An antibody Fv against a HicA family toxin

The starting design is an antibody Fv modelled against a type II toxin-antitoxin HicA family toxin from Thermaceae, sitting across the helices near the toxin's C-terminus. All structures and binding effects described here are computed, and none is measured.

Target: MGRKRKLLEKLRRLPPEMSYEEVELLLTSFGFEHVRSKGSHHQFRHFRGTKLTVPKHGGQMVKRTYLRQVLEALEKVTGKAVEELLEEA

Starting design: VH: EVQLVESGGGLVQPGGSLRLSCAASGFRIKFQFMNWVRQAPGKGLEWVGQIEYKKNSYTTHYAESVKGRFTISRDDSKNSLYLQMNSLKTEDTAVYYCARHGSYYTSSFYWGQGTTVTVSS VL: DIVMTQTPLSLSVTPGQPASISCKSSQSLIDGQGFNFLNWVLQKPGQSPQRLIYEAPFRDSGVPDRFSGSGSGTDFTLKISRVEAEDVGVYYCMQLLNGITFGQGTKLEIK

A model of the two together, with the target as the first chain:
């Protein structure tokens, strides 16, 4: 199971938190680019225009509320449900 | 790009029948819950019903106002959603929208452009 | 069934002034994971509805920051800090926790 698929399966479960590094790797693997930080807030932009801000909590973690936003952003930029993305991975 | 295009609207007599279609592109409906929503002239939005995906045995749900008269179906191989409307009443006059619920895990909701149904003598 | 109640049903606002719309549900919209299944939808004149706010406070991409959502459980509020001419239309709250139910809509007009 590849790193992208493993991270996507983890995100799908909407755990209480994921590490910022896991979230960043997943976003970049789907074409998001980290464009700047403002405090604990890390801004990403997809080449098709979608923007996403990912707050860190406790210095290293992304809380479940924001993981759901990450999931929505992935579905928006691909036009595909997470189940479809997993079957294609 | 994600698109939902409804068709099949028109003028029909009370008691008549009509079948609406919704063609999806840019995504696969087989992974989605699909919905019909309507809006009567000058009125608010009203949910008509939903059909779940194959993993959930295509279970359907309907608003009480249409239960027994309307049937939602889907053809995942044609990437299409359908609404069979029977025993139409004048209060069924509305713009009908095809809508997708995002994944099971999100609250995303995407709309088509709508097709107009007029039920009139 | 979950009943959604919006107030007011219409607003007439001078440009640049704030607006506030209340939405109350008959049941809590928080799921077992703590998410509020409450969206705000805007229907501009002659257009299909479009999502404005999701999961109570989160703006959809491209929505100006003068729009803010708040609330949890059963009581939710949409605020517009400074109404502009392009904000005219009908605003609906929408629950997605159990089935789908819309509020009655709030028509926003410029006076």
């Amino acid at each position: 199971m590849g790193r992208k698929r493993k991270l996507l399966e983890k995100l799908r479960r909407l755990p209480p938190e994921m590490s910022y590094e896991e979230v960043e790797l997943l976003l970049t693997s789907f074409g998001f680019e980290h464009v700047r930080s403002k405090g604990s807030h890390h801004q990403f932009r997809h080449f098709r225009g979608t923007k996403l801000t990912v707050p860190k909590h406790g210095g290293q973690m992304v809380k479940r509320t924001y993981l759901r936003q990450v999931l929505e952003a992935l579905e928006k930029v691909t036009g595909k449900a997470v189940e479809e993305l997993l079957e294609e991975a | 790009e994600v698109q939902l295009v409804e068709s099949g609207g028109g003028l029909v007599q009370p008691g008549g029948s009509l079948r609406l279609s919704c063609a999806a592109s840019g995504f696969r409906i087989k992974f989605q819950f699909m919905n019909w929503v309507r809006q009567a002239p000058g009125k608010g939005l009203e949910w008509v019903g939903q059909i779940e995906y194959k993993k959930n045995s295509y279970t359907t749900h309907y608003a009480e106002s249409v239960k027994g008269r309307f049937t939602i179906s889907r053809d995942d191989s044609k990437n299409s959603l359908y609404l069979q409307m029977n025993s139409l009443k004048t209060e069924d006059t509305a713009v009908y929208y095809c809508a997708r619920h995002g994944s099971y895990y999100t609250s995303s909701f995407y709309w088509g452009q709508g097709t107009t149904v007029t039920v009139s003598s | 069934d979950i009943v959604m109640t919006q107030t007011p049903l219409s607003l007439s606002v001078t440009p640049g002034q704030p607006a506030s719309i209340s939405c109350k549900s008959s049941q809590s919209l928080i799921d077992g994971q703590g998410f509020n299944f409450l969206n705000w939808v805007l229907q501009k004149p002659g257009q299909s509805p479009q999502r404005l706010i999701y999961e109570a406070p989160f703006r959809d991409s491209g929505v100006p920051d003068r729009f803010s959502g708040s609330g949890s459980g059963t009581d939710f509020t949409l605020k517009i800090s400074r109404v502009e001419a392009e904000d005219v239309g009908v605003y609906y709250c929408m629950q997605l926790l159990n089935g789908i139910t819309f509020g009655q809509g709030t028509k926003l007009e410029i006076k």

Numbering runs sequentially along each chain. Antibody residues are marked heavy or light, and all others belong to the target. CDR-H3 lies along the helix bearing R68, E72 and E75, while CDR-H1 covers E83, E84 and E87. Salt bridges join light D31 and light E55 to R68, light R51 to E72, and light D60 to K76. Each mutant is built on and compared with the template, the best design so far.

The first mutant is heavy G26K + heavy Y105E + light F37I. Heavy G26 in CDR-H1 grazes T78 and G79. Heavy Y105 in CDR-H3 rests against R12 and V82, and light F37 in CDR-L1 against R68. The predicted consequence is impaired binding. No reliable pose emerges, though losing aromatic packing may contribute.

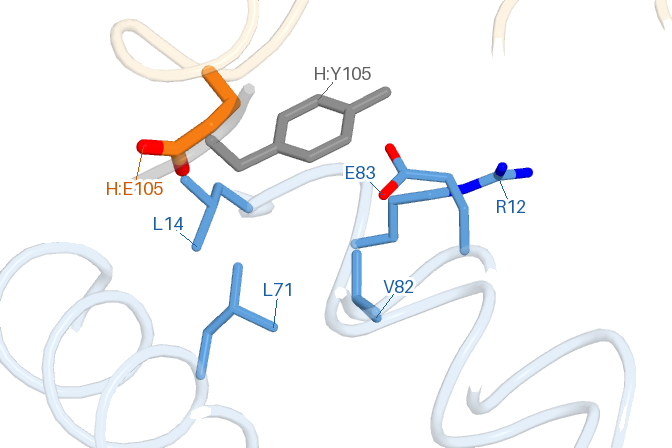
Heavy Y105E near R12, L71 and V82, with the old side chain gray, the new orange and target residues blue. Here and below, any dashes link polar atoms that lie close in one sampled model; the text follows the consensus of the predictions, so the two can differ.

Heavy G26N + heavy F31W alters the same glycine and the CDR-H1 ring covering E83, E84 and E87. In silico, the pair should lower affinity. Its contacts are uncertain, but tryptophan may be too bulky here.

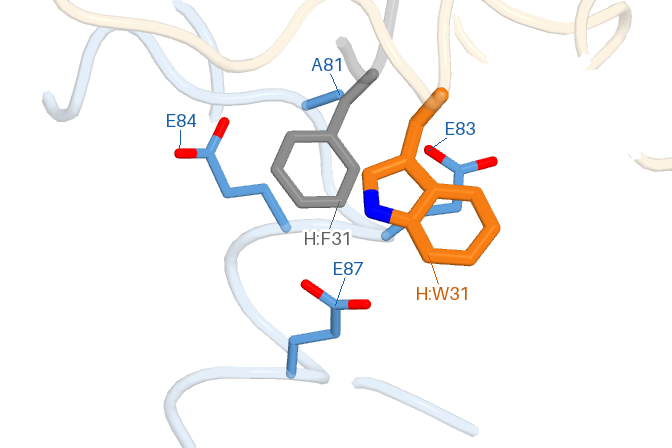
Heavy F31W beside E83, E84 and E87.

Heavy F31Y + heavy S107D + light F37W changes that ring, a CDR-H3 serine whose backbone hydrogen-bonds to E72, and the ring against R68. This mutant is modelled as a worse binder than the template. Its placement is unresolved, although aspartate could be repelled by E72.

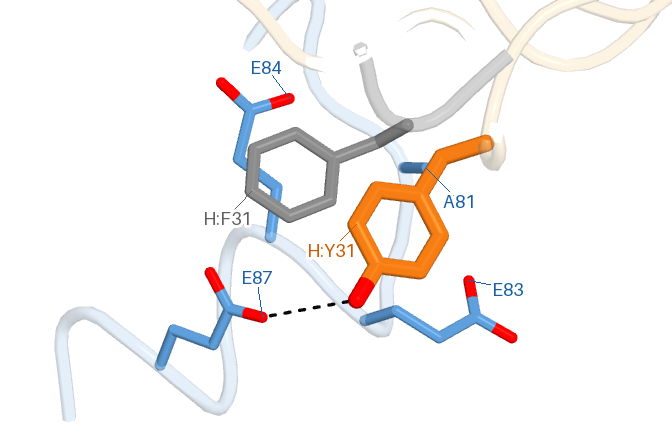
Heavy F31Y beside E83, E84 and E87.

Light F37Q + light F58L replaces the ring against R68 and a CDR-L2 ring lying on T65 and Q69. The change decreases predicted affinity. Without a dependable structure, lost aromatic surface is only a plausible cause.

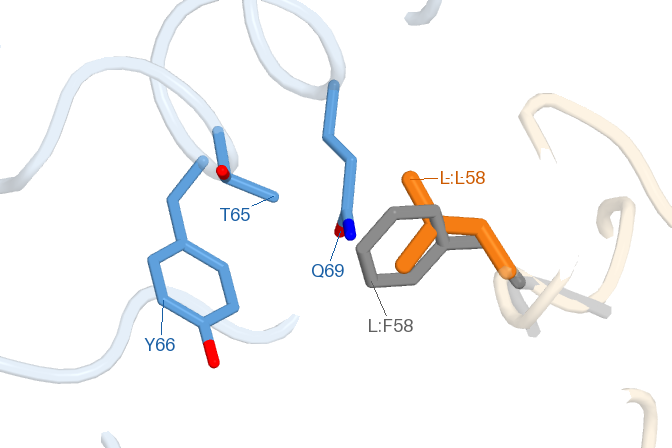
Light F58L, overlaid on the template's pose, near T65 and Q69.

Heavy G102S + heavy Y105T + light Q33K alters a CDR-H3 glycine grazing E75, the tyrosine against R12 and V82, and a CDR-L1 glutamine brushing R13, L14 and R64. Enhanced binding is predicted, and this mutant becomes the template. Heavy T105 settles against R68 and L71, while heavy S102 still only grazes E75. Light K33 hydrogen-bonds to the R13 backbone, despite the like charge of nearby R64. Heavy Y104 gains hydrogen bonds to R68 and E83, while heavy T106 loses its hold on L71, E72 and E75. The smaller threonine may let CDR-H3 reseat, but no substitution can be credited alone.

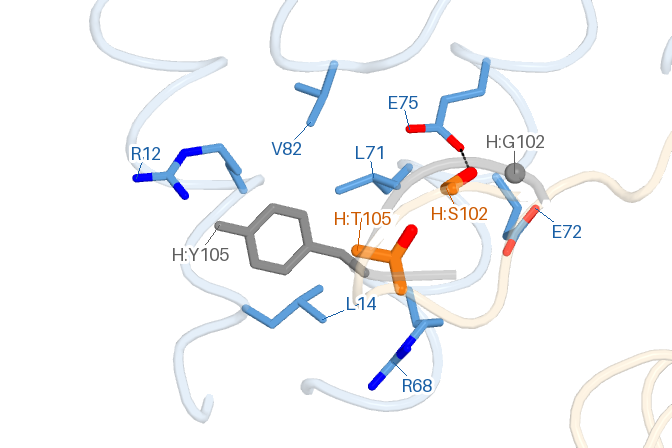
Heavy Y105T + heavy G102S among R12, R68, L71, E75 and V82.

Heavy H101K + light K33E changes a CDR-H3 histidine without stable target contact and the lysine bonded to R13. The computation indicates much lower affinity and gives no trustworthy pose. Glutamate cannot donate the lysine's hydrogen bond, and heavy K101 might disturb its loop.

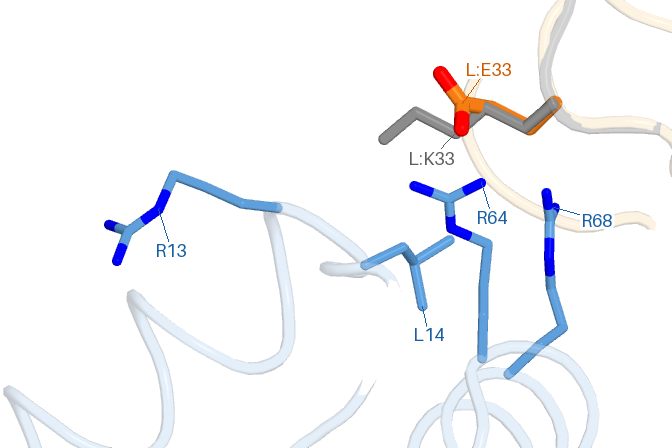
Light K33E, overlaid on the template's pose, near R13 and R64.

Heavy F27I + heavy K30R + heavy S108T replaces a CDR-H1 ring skimming G79, K80 and E84, a lysine salt-bridged to E87, and a CDR-H3 serine grazing E72. The mutant is expected to bind far worse than the template. No reliable contacts are available to explain why such mild substitutions cost so much.

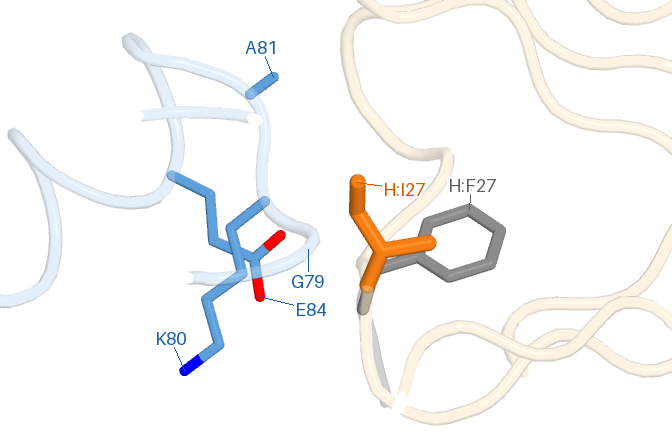
Heavy F27I, overlaid on the template's pose, near G79, K80 and E84.

Heavy F31W + light F37A + light D60Y changes the ring over E83, E84 and E87, along with residues that now only brush R68 and K76, respectively. Severely impaired binding follows in the model, and the pose is uncertain. Both mutants with heavy F31W fare poorly, which suggests crowding, although neither isolates it.

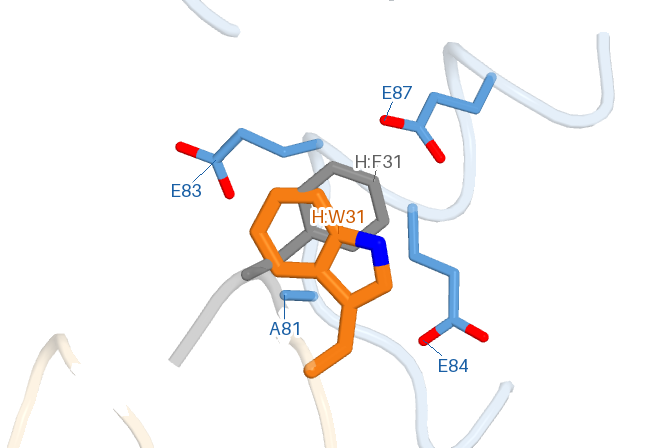
Heavy F31W with A81, E83, E84 and E87.

Heavy Y104T + heavy T106P lies within CDR-H3. The tyrosine hydrogen-bonds to R12, E83 and, through its backbone, R68, while the threonine just reaches R68 and E72. In silico, the pair should raise affinity greatly, and both substitutions enter the template. Heavy T104 keeps a hydrogen bond to E83 and nestles against V82. Heavy P106 makes no lasting contact, but heavy T105 gains packing against E75, heavy S107 a hydrogen bond to R68, and heavy S108 one to E75. Proline restricts the backbone and may hold these small neighbours facing the helix.

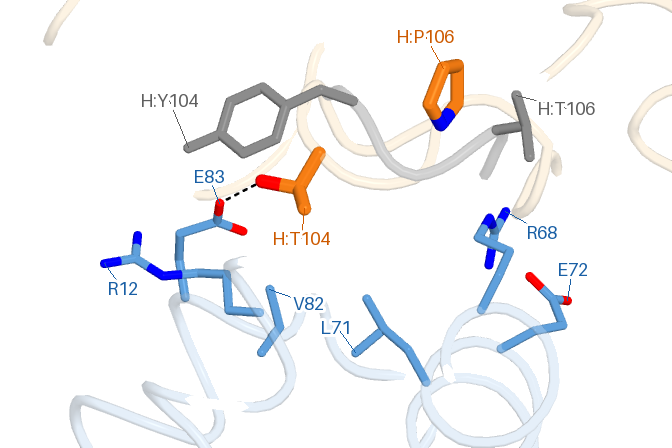
Heavy Y104T + heavy T106P among R12, R68, E72, V82 and E83.

Heavy T105I + light K33W + light F58Y alters both chains. Heavy T105 sits against R68 and L71 and hydrogen-bonds to E75, light K33 now lies along L14 and R64, and light F58 meets Q69. This mutant is predicted to be a far worse binder. Its contacts cannot be assigned, but isoleucine lacks the hydroxyl that suits E75.

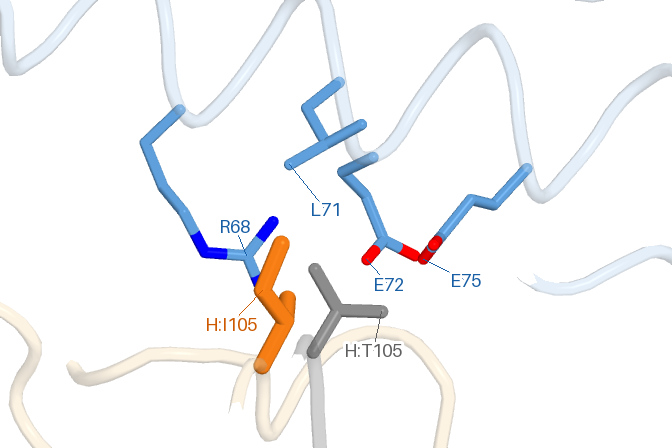
Heavy T105I, overlaid on the template's pose, near R68, L71 and E75.

Heavy P106T + light P57S + light I100V changes residues in CDR-H3, CDR-L2 and CDR-L3, none in steady contact with the target. The change decreases computed affinity. The backbones of heavy T106 and heavy S107 now hydrogen-bond to E72, but heavy T104 loses V82 and E83, and heavy T105 no longer rests against R68. This fits a loop-shaping role for heavy P106, although the light substitutions may contribute.

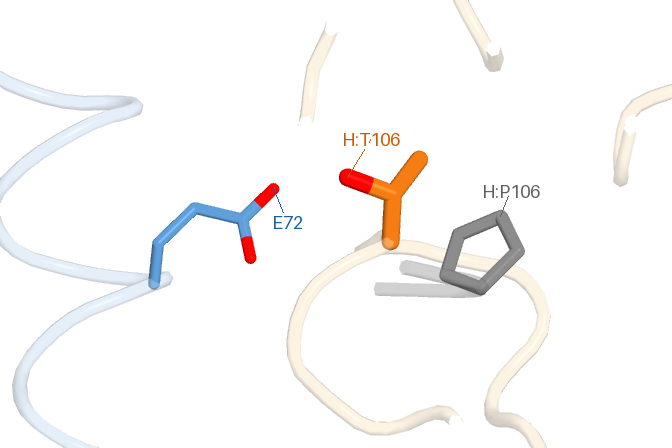
Heavy P106T near E72, with the template overlaid on the mutant's pose.

Heavy F31P + heavy S108F + light F35R replaces the ring over E83, E84 and E87, the serine bonded to E72 and E75, and a CDR-L1 ring against R64, T65 and R68. A large impairment of binding is predicted, with no convincing pose. Lost packing, lost hydrogen bonds and repulsion between arginines are all possible causes.

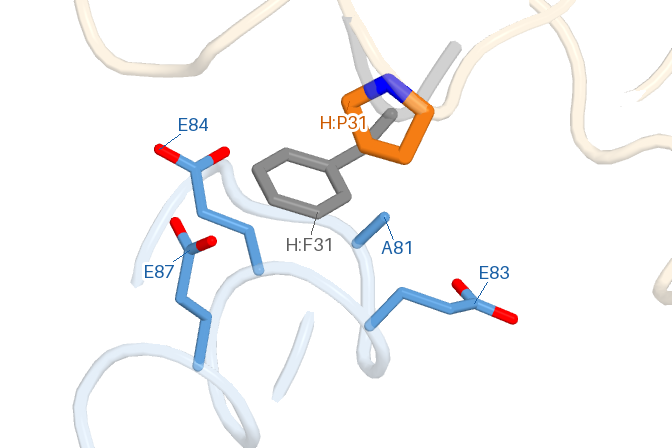
Heavy F31P, overlaid on the template's pose, near E83, E84 and E87.

Heavy F27L + heavy S107Y + light S61D alters the ring skimming G79, the serine bonded to R68, and a CDR-L2 serine that touches T50 and hydrogen-bonds with K76 and the K51 backbone. By computation, affinity should fall sharply. The geometry is unresolved, but the serine sites may have little tolerance for bulk or charge.

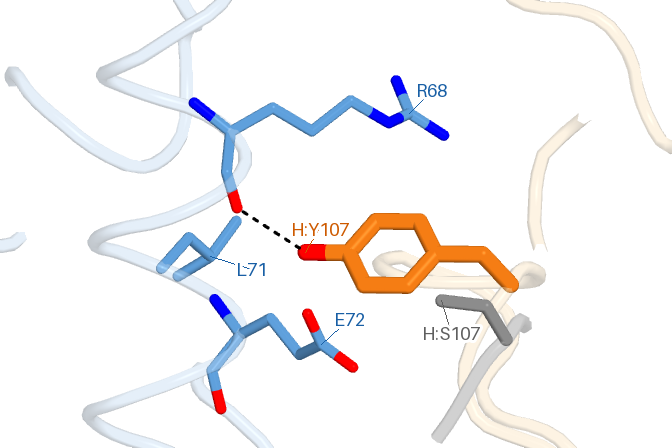
Heavy S107Y beside R68, L71 and E72.

Heavy R28M + light K33W replaces a CDR-H1 arginine, which holds E84 through packing and a backbone hydrogen bond, and the lysine along L14 and R64. The mutant is modelled as a far weaker binder and cannot be placed reliably. Methionine removes positive charge beside an acidic patch, and tryptophan may fit poorly where flexible lysine lies.

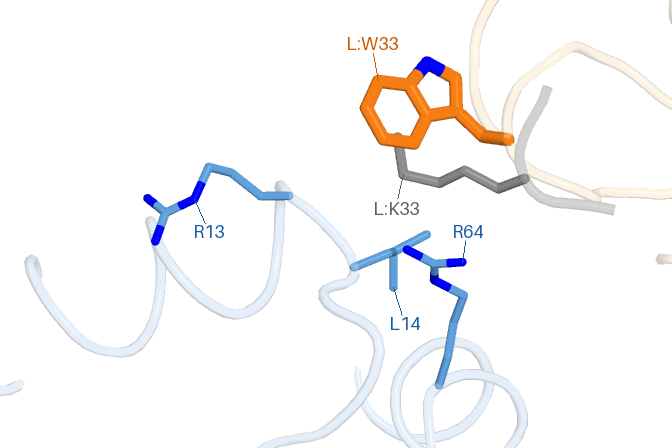
Light K33W, overlaid on the template's pose, near R13, L14 and R64.

Light Y54D + light S61T changes a framework tyrosine against E72 and the serine meeting T50, K51 and K76. The change greatly decreases predicted affinity. The pose shifts, neither new residue keeps a stable contact, and heavy T104 loses V82 and E83. Repulsion between the aspartate and E72, or threonine's extra methyl group, may displace the antibody.

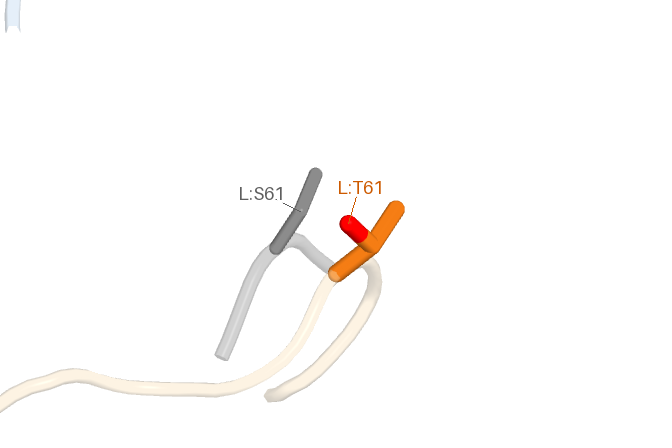
Light S61T, with the template overlaid on the mutant's pose and no target residue near enough to draw.

Heavy F27Y + heavy R28Y + heavy Y110L alters the ring skimming G79, the arginine on E84, and a CDR-H3 tyrosine brushing K76. Strongly impaired binding is the computed result. No dependable pose explains it, though positive charge near E84 is again removed.

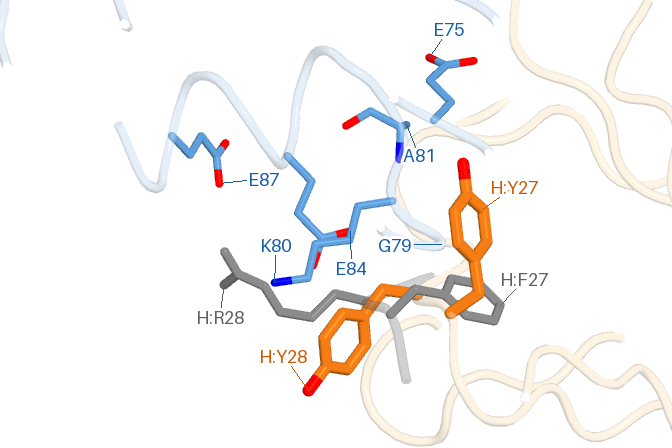
Heavy F27Y + heavy R28Y near G79, K80, E84 and E87.

The best design overall carries heavy G102S + heavy Y104T + heavy Y105T + heavy T106P + light Q33K. It is predicted to bind far better than the starting design, and its interface is modelled with moderate confidence.

Final design: VH: EVQLVESGGGLVQPGGSLRLSCAASGFRIKFQFMNWVRQAPGKGLEWVGQIEYKKNSYTTHYAESVKGRFTISRDDSKNSLYLQMNSLKTEDTAVYYCARHSSTTPSSFYWGQGTTVTVSS VL: DIVMTQTPLSLSVTPGQPASISCKSSQSLIDGKGFNFLNWVLQKPGQSPQRLIYEAPFRDSGVPDRFSGSGSGTDFTLKISRVEAEDVGVYYCMQLLNGITFGQGTKLEIK

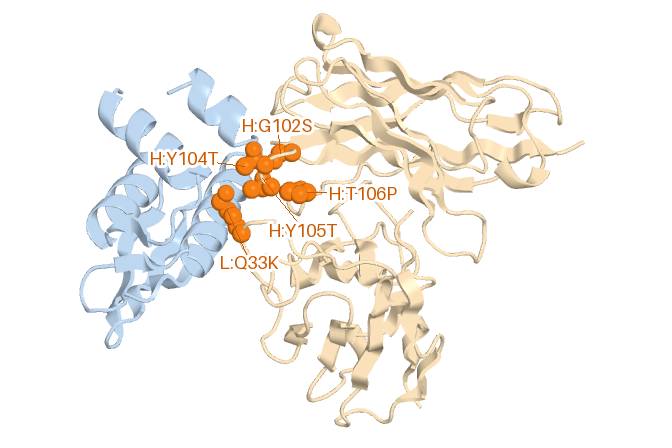
The final complex, with the target pale blue, the antibody pale orange and side chains differing from the start as orange spheres.

Against this target, the predictions favor small hydroxyl-bearing side chains in CDR-H3: heavy T104 at V82 and E83, heavy T105 at R68, L71 and E75, heavy S107 at R68, and heavy S108 at E72 and E75. Heavy P106 probably shapes this stretch. Around it they favor complementary charges, with heavy R28 and heavy K30 facing E84 and E87, light R51 facing E72, and light E55 and light D60 facing R68 and K76. Aromatic packing comes from heavy F31, light F35, light Y54 and light F58, while flexible light K33 and small light S61 hold the edges.

The predictions disfavor enlarging the contacting serines, replacing the aromatic rings of CDR-H1 and the light chain's interface, and placing acidic residues near E72. Because every mutant combines substitutions, these preferences are firmer for the combinations than for any single position.